# Tuning a minibinder against a Comamonas kerstersii fimbrial protein

The starting design is a 75-residue minibinder that pairs two of its strands with strands of its target, a fimbrial-type adhesion domain-containing protein from Comamonas kerstersii. All structures and binding effects here, however plausible, are computed rather than measured.

Target sequence: MLPSVAQSDLAGGVGNTAGETKFTIEVTGCTPSQTAESFKTVFSAVGPVTTNGNLDNTSANGATGVSLQLFDDAANQAMPLSNGPAEASPFTLEANSSSTSATYTVRYYSESTAPTVGPVSGAVMYAVRYE

Starting design: DVTISLEPEDLGRFMLVFSNNGDFPHQVVEGPKDEVKVKIKYKDKDKNKEIEKEIEYRKENGEWKIYDIKTKEKN

The two are predicted to dock like this:
């Protein structure tokens, strides 16, 4: 669930962000071994993608000039989706561990200098793969 | 902030919806078996409690459906 933000948090230029929401993907119940294993998450957009690579707002009668940007916290970089799936940074199940995780951020992104307030919705598909 | 937990046998493809106007939906798109369990953890700000939901999905006639939801509250 995304927080509410003020229009002033995003107005005044393209590329302003607000309302950062973290989500963590955790792999649990792994069998510990003496060899570390690596996972990565691949994200794909569901629905339209803006030219800045963000999830365009699909909410009917919703906010205009606002999108949702997917951000890779470990890499400290946005994950644009405009060229197909985005591969996030690998994350490691360390030796003798049974769980591991990676954290990502979704946030509002201004696509115009004067975005409007309203409902926002966007979706991604994700898959976690052994690397 | 939300944590989604999966076991290695349940890795597959999932859809995650971000919204400021509704619930937090998570769906299974494709899995290695006919069933998937997902744990979703978040903090309920109104109650200052940690909520954990364990959602069991099963594939029936080619469609993934929610079979069971277990909810725990902590603190």
């Amino acid at each position: 669930m995304l927080p509410s933000v003020a229009q002033s948090d995003l107005a005044g230029g393209v590329g302003n962000t607000a309302g950062e929401t973290k989500f963590t993907i955790e792999v649990t119940g792994c069998t510990p071994s003496q060899t570390a294993e690596s996972f990565k998450t691949v994200f794909s957009a569901v629905g339209p993608v803006t030219t800045n690579g963000n999830l365009d707002n699909t909410s009917a009668n919703g906010a205009t000039g606002v999108s949702l940007q997917l951000f890779d916290d470990a890499a400290n970089q946005a994950m644009p989706l405009s060229n197909g799936p985005a591969e996030a940074s690998p994350f490691t199940l360390e030796a003798n561990s049974s769980s591991t995780s990676a954290t990502y951020t979704v946030r509002y992104y201004s696509e115009s200098t004067a975005p409007t307030v309203g409902p926002v919705s966007g979706a991604v598909m994700y898959a976690v793969r052994y690397e | 902030d939300v944590t989604i937990s999966l076991e290695p046998e349940d890795l597959g493809r999932f859809m995650l919806v971000f919204s400021n106007n509704g619930d937090f939906p998570h769906q299974v798109v494709e899995g290695p078996k006919d069933e998937v369990k997902v744990k979703i953890k978040y903090k309920d700000k109104d109650k200052n409690k940690e909520i954990e939901k364990e959602i069991e999905y099963r594939k029936e006639n080619g469609e993934w459906k929610i079979y069971d939801i277990k909810t725990k509250e902590k603190n």

The binder's first strand hydrogen-bonds along the target backbone from K22 to T28, and its second along target G122 to Y126. Each design is made from and compared with the parent sequence, the best so far. Mutations carry forward only when a design becomes the new parent.

## D1L + E7D + R13E

Problem: Binder D1 hydrogen-bonds to target K22's backbone, while binder E7 and R13 graze target T28 and M125–A127, respectively. How do these mutations fare?

Solution: The design scores far below the parent sequence and has no reliable pose. Such light contacts do not explain why.

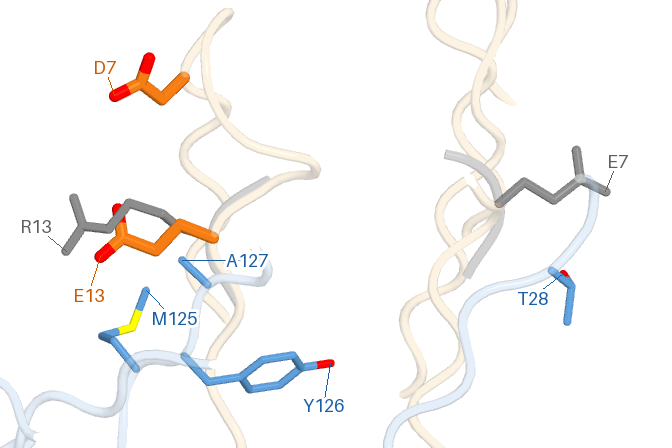
R13E and E7D near target T28 and M125–A127, with old side chains gray, new ones orange and target residues blue. These views use one predicted model apiece and draw its polar contacts as dashes; the text counts only contacts that most of the models share.

## L6F + L11F + M15I

Problem: Binder L6 pairs with the target backbone, L11 touches target V128, and M15 meets target V46 and A123. What do two aromatic rings and an isoleucine do?

Solution: They are predicted to be beneficial, and this becomes the parent sequence. F6 packs against target I25, Y126 and V128; F11 adds target V27, F39 and Y130; I15 meets target V46 and M125. The rings probably fill hydrophobic space between the target strands, though no mutation is tested alone.

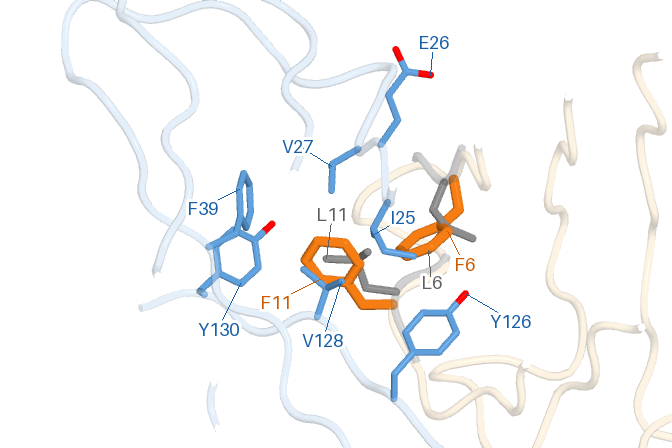
L6F and L11F among target I25, V27, F39, Y126, V128 and Y130.

## F6L + F18K

Problem: Binder F6 rests on target I25, Y126 and V128, and F18 nestles among target L2, F23, L55, L70, V106 and V124. Can leucine and lysine substitute?

Solution: Predicted binding is far worse, with no dependable pose. The starting design docks with L6, so burying lysine's charge is the likelier cause.

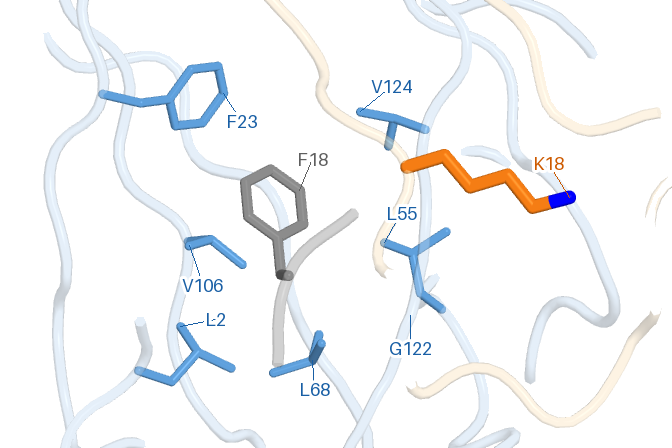
F18K laid onto the parent's pose, among target L2, F23, L55, V106 and V124.

## F6V + F18I

Problem: What if branched aliphatic side chains take over those same hydrophobic contacts from binder F6 and F18?

Solution: The design is predicted to bind worse. V6 keeps only its backbone pairing, while I18 reaches target L68 but loses target F23, L55, L70 and V124. Both sites appear underfilled.

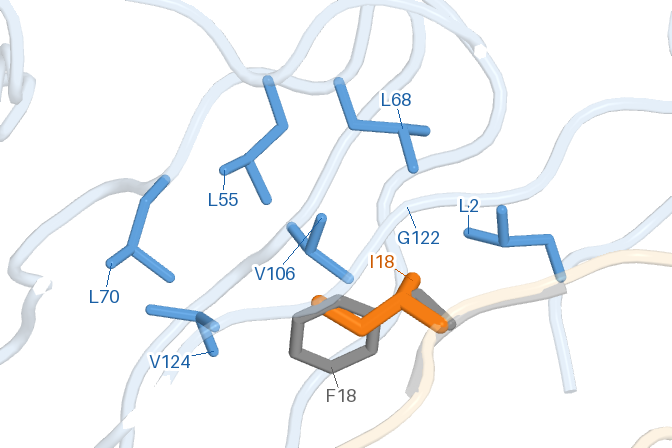
F18I among target L2, L55, L68, L70, V106 and V124.

## D1W + R13E

Problem: Binder D1 bonds to target K22, and R13 skims target M125–A127. What follows from tryptophan and a charge reversal?

Solution: The pair is predicted to be deleterious. E13 packs against target M125, but W1 loses the hydrogen bond, which may account for the decline.

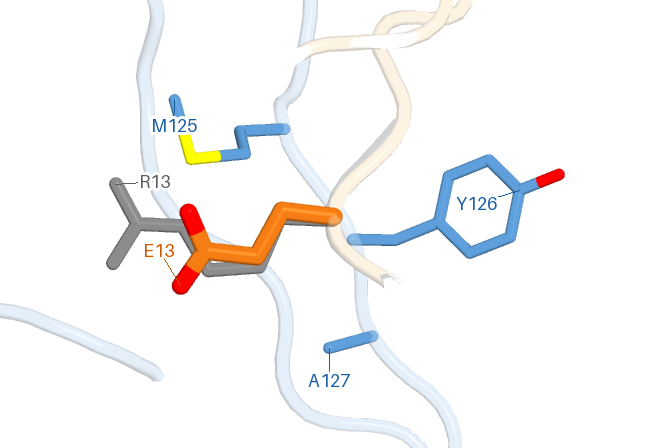
R13E beside target M125, Y126 and A127.

## S5H + F11M + G12I

Problem: Binder S5 hydrogen-bonds to target E26, F11 sits among target V27, F39, V128 and Y130, and G12 brushes target Y126–V128. How does replacing them turn out?

Solution: The design scores far below its parent, without a trustworthy pose. Losing the ring or crowding the glycine's loop could be responsible.

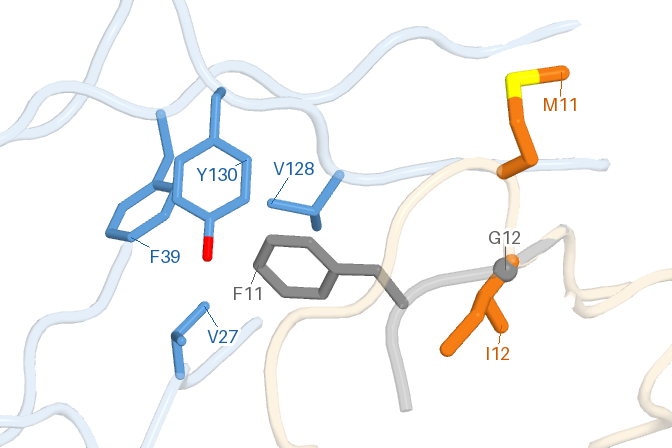
F11M and G12I laid onto the parent's pose, near target V27, F39, V128 and Y130.

## V2Y + F14V + S19I

Problem: Binder V2 pairs with target K22 and T24, F14 lies against target Y126, and S19 pairs with target L2. What does resizing these side chains do?

Solution: It is predicted to be strongly deleterious, leaving the placement uncertain. Removing the ring from target Y126 is one plausible cause.

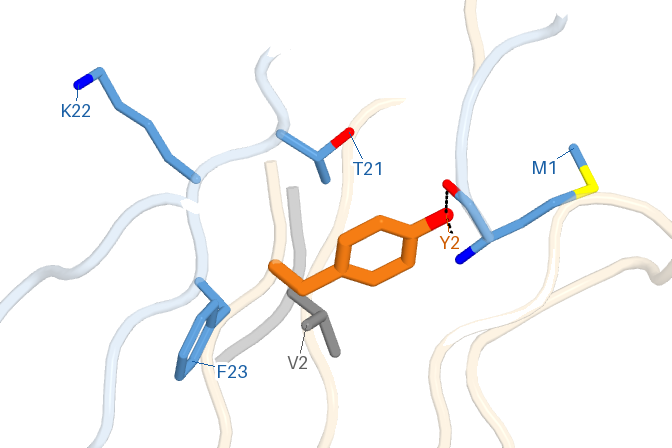
V2Y near target M1, T21, K22 and F23.

## F14L + F18W

Problem: Binder F14 touches target Y126, and F18 occupies the pocket around target F23 and V106. What if the first shrinks and the second grows?

Solution: The design is predicted to bind far worse. L14 still touches target Y126, and W18 keeps most pocket contacts, losing target L55 but gaining a backbone hydrogen bond to target S121. The contacts explain little; shape may matter.

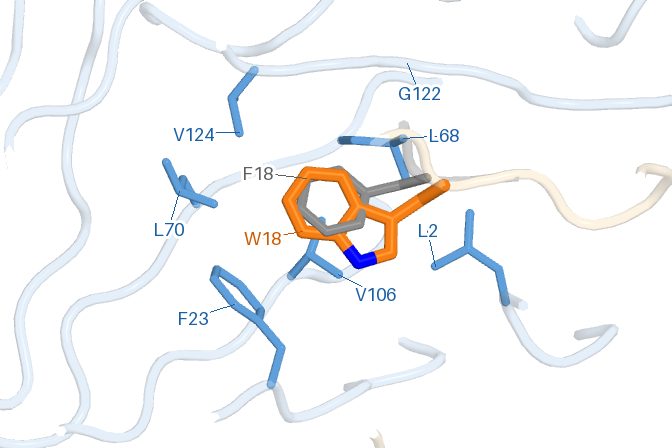
F18W among target L2, F23, L70, V106 and V124.

## E7S + N20D + V29T

Problem: Binder E7 contacts target T28 and G29, N20 hydrogen-bonds to target Y108, G118 and V120, and V29 touches target M125. What is the effect of these polar replacements?

Solution: The design scores above the parent sequence and replaces it. S7 and T29 make only faint contact, while D20 keeps its bonds to target V120 and loses the others. Binder F18's backbone gains a hydrogen bond to target S121, but the contacts offer no clear explanation.

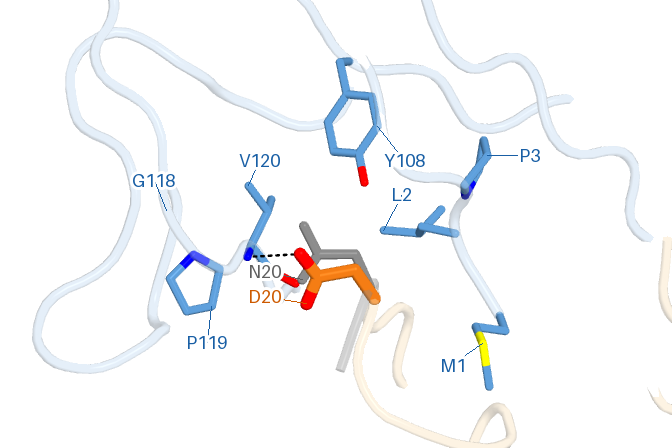
N20D beside target L2, Y108 and G118–V120.

## P8V + D20N

Problem: Binder P8 leans on target V27 and C30, and D20 bonds to target V120. What happens when valine arrives and asparagine returns?

Solution: Predicted binding is worse, although V8 adds contacts with target F39 and T28, and N20 regains target Y108. Several contacts elsewhere disappear, including binder F18's bond to target S121. Proline's rigidity or aspartate's charge may be useful.

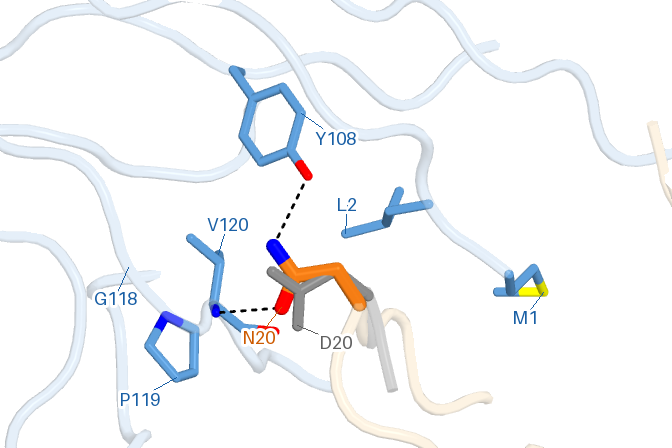
D20N beside target L2, Y108 and G118–V120.

## F6Y + R13F + L16I

Problem: Binder F6 meets target I25, Y126 and V128; R13 lies on target M125 near the like-charged R129; L16 touches target F23 and Y126. How does this trio fare?

Solution: It scores far below the parent, with no settled pose. Burying tyrosine's hydroxyl or altering the branching at binder position 16 might disrupt packing.

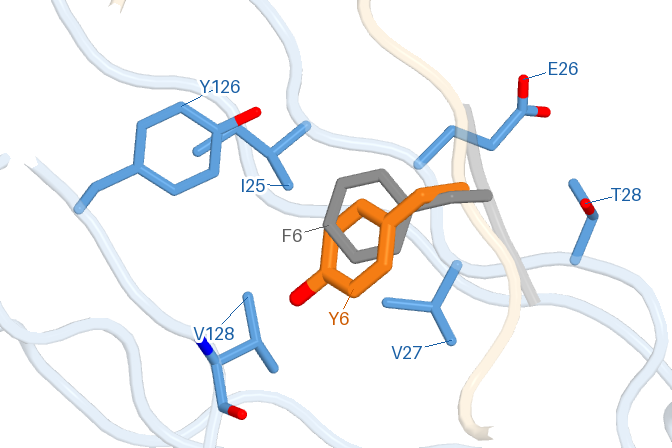
F6Y near target I25–T28, Y126 and V128.

## D1L + F6R + V17F

Problem: Binder D1 bonds to target K22, F6 packs between target I25 and V128, and V17 grazes target S121–A123. What do these mutations do?

Solution: They are predicted to be highly deleterious, and no convincing pose emerges. Arginine's charge probably suits the hydrophobic site poorly.

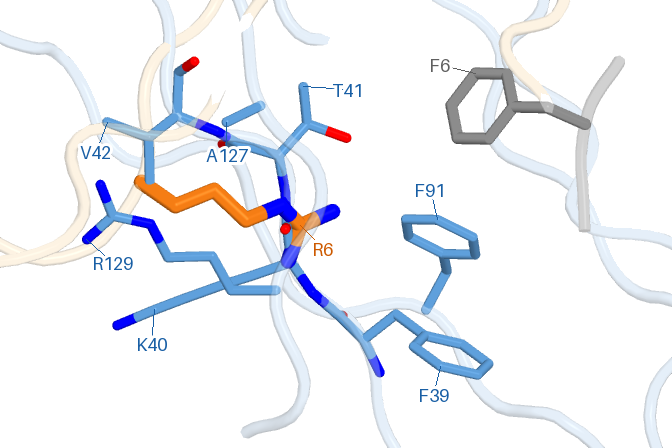
F6R laid onto the parent's pose, with target F39–V42, F91, A127 and R129.

## I4R + S7H + G12V

Problem: Binder I4 rests on target I25, while S7 brushes target T28 and G12 skims target Y126 and A127. What comes of enlarging all three?

Solution: The design is predicted to bind far worse and cannot be placed reliably. Charge beside target I25, or loss of the flexible glycine, could explain this.

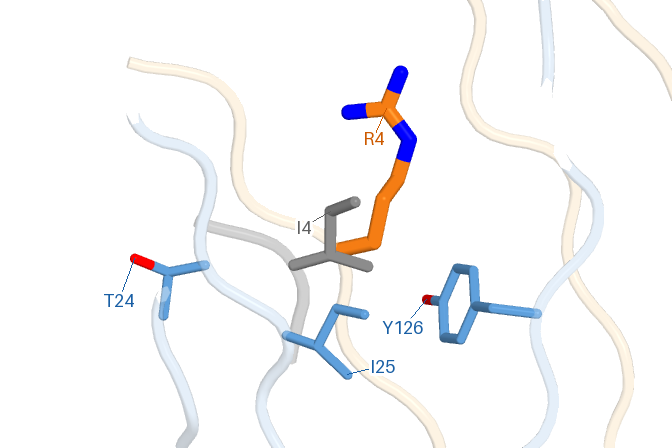
I4R near target T24, I25 and Y126.

## S7Y + F14L

Problem: Binder S7 hardly reaches target T28, and F14 lies against target Y126. What if one position gains a ring and the other loses one?

Solution: The design scores far below its parent, although Y7 packs against target T28 and G29 and L14 retains its contacts. Both designs containing F14L fall sharply, suggesting that target Y126 favors an aromatic neighbor, but neither isolates it.

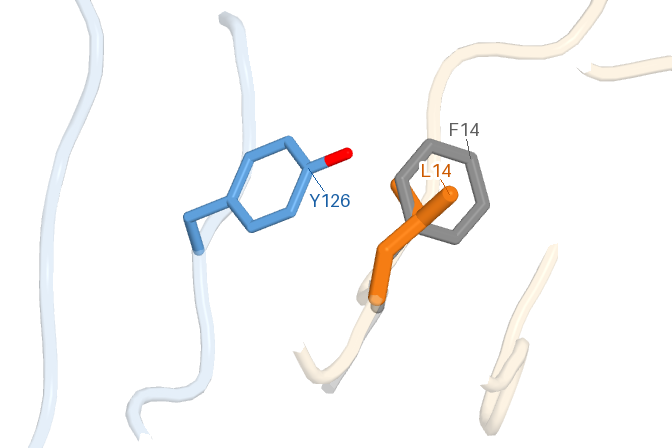
F14L beside target Y126.

## S5K + F11L + V28P

Problem: Binder S5 bonds to target E26, F11 fills the site around target F39, and binder V28 has no lasting target contact. What do lysine, leucine and proline bring?

Solution: Predicted binding is far worse, and the pose is uncertain. Since the starting design docks with L11, the other mutations probably contribute; proline can disrupt a strand.

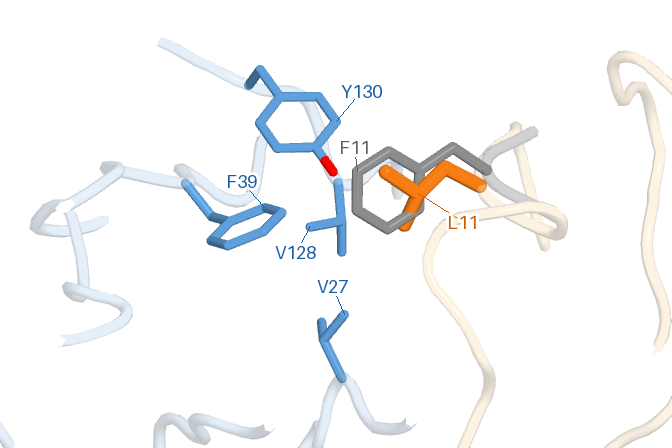
F11L among target V27, F39, V128 and Y130.

## S5Y + G22Y

Problem: Binder S5 bonds to target E26, and G22 lightly touches target M1. How do two tyrosines fare?

Solution: They are predicted to be strongly deleterious, with no credible pose. The serine's hydrogen bond or the glycine's flexibility may be needed.

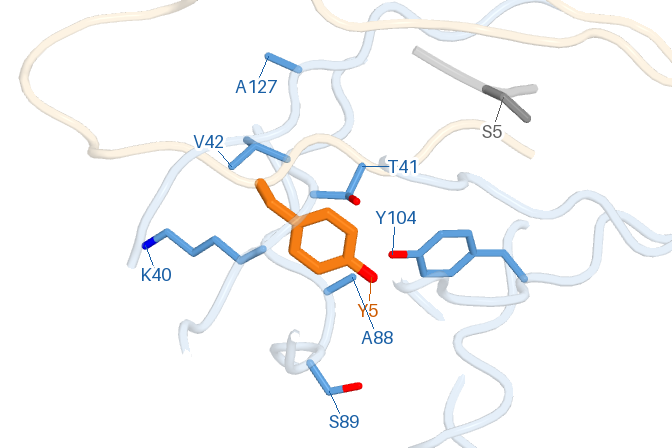
S5Y laid onto the parent's pose, with target K40–V42, A88, S89 and Y104.

## I4W + S19Y + H26W

Problem: Binder I4 touches target I25, S19 pairs with target L2, and H26 hydrogen-bonds to target Y126. What do large aromatics do here?

Solution: The design scores far below the parent and lacks a reliable placement. The added bulk may obstruct strand pairing.

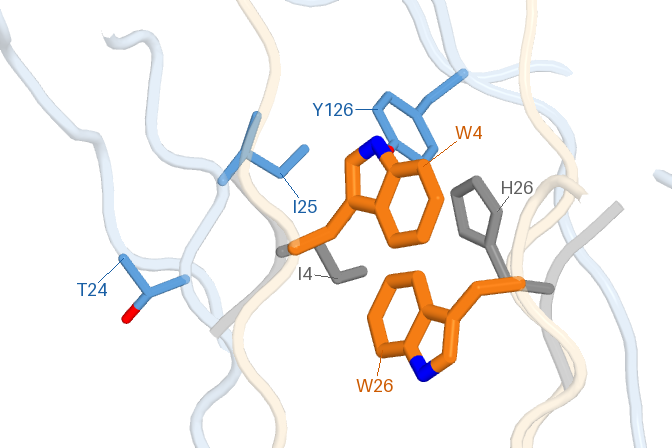
I4W and H26W near target T24, I25 and Y126.

## N21R + Q27Y

Problem: In the parent sequence, neither binder N21 nor Q27 touches the target consistently. Does mutating them matter?

Solution: The design is predicted to bind better and becomes the parent. R21 packs against target P119, while Y27 makes no stable target contact. Arginine's reach is a plausible reason, though an indirect effect of the tyrosine remains possible.

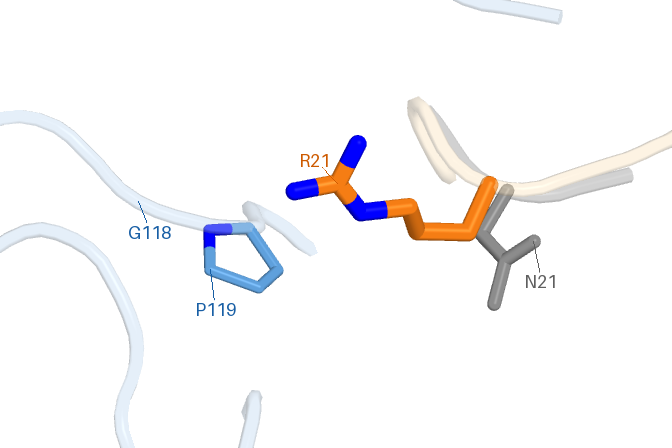
N21R beside target G118 and P119.

## F11I + H26Y

Problem: Binder F11 contacts target V27, F39, V128 and Y130, and H26 bonds to and packs against target Y126. How do isoleucine and tyrosine compare?

Solution: Together they score far below the parent. I11 no longer reaches target V27, and Y26 loses hold of target Y126. Either loss could contribute.

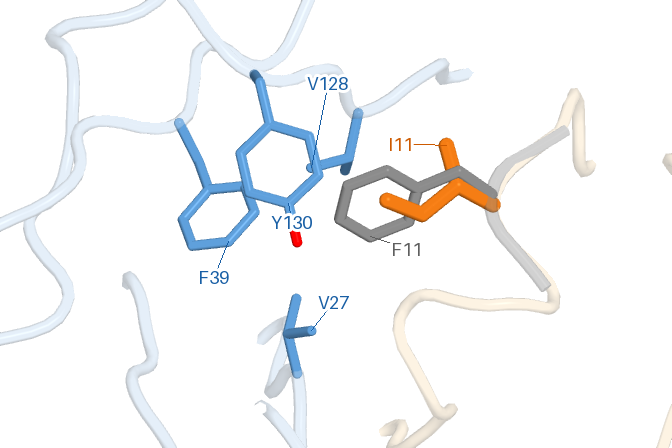
F11I among target V27, F39, V128 and Y130.

## What this target wants from a binder

The best design carries L6F + E7S + L11F + M15I + N20D + N21R + Q27Y + V29T. It is predicted to bind far better than the starting design, with a confidently modelled interface.

Final sequence: DVTISFSPEDFGRFILVFSDRGDFPHYVTEGPKDEVKVKIKYKDKDKNKEIEKEIEYRKENGEWKIYDIKTKEKN

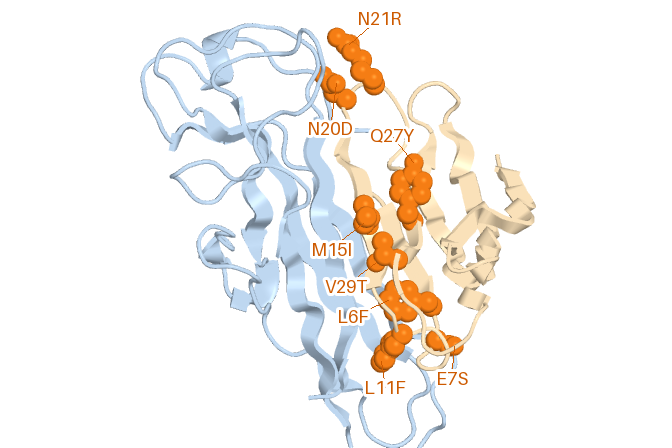
The final complex, with the target pale blue, the binder pale orange and mutated side chains as orange spheres.

The predictions favor a binder that pairs with both target strands and fills the hydrophobic space between them. Binder positions 6, 11 and 18 carry much of that packing and fare best as phenylalanine, supported by I4, P8, I15 and L16. Binder F14 and H26 engage target Y126, a small polar S5 bonds to target E26, and D20 and R21 hold the target loop at P119 and V120.

The predictions disfavor designs that put charge into the hydrophobic sites, shrink or enlarge the phenylalanines, replace binder H26 with larger rings, or add bulk at binder G12 and G22. Because the mutations come in groups, each of these single-position preferences remains an inference.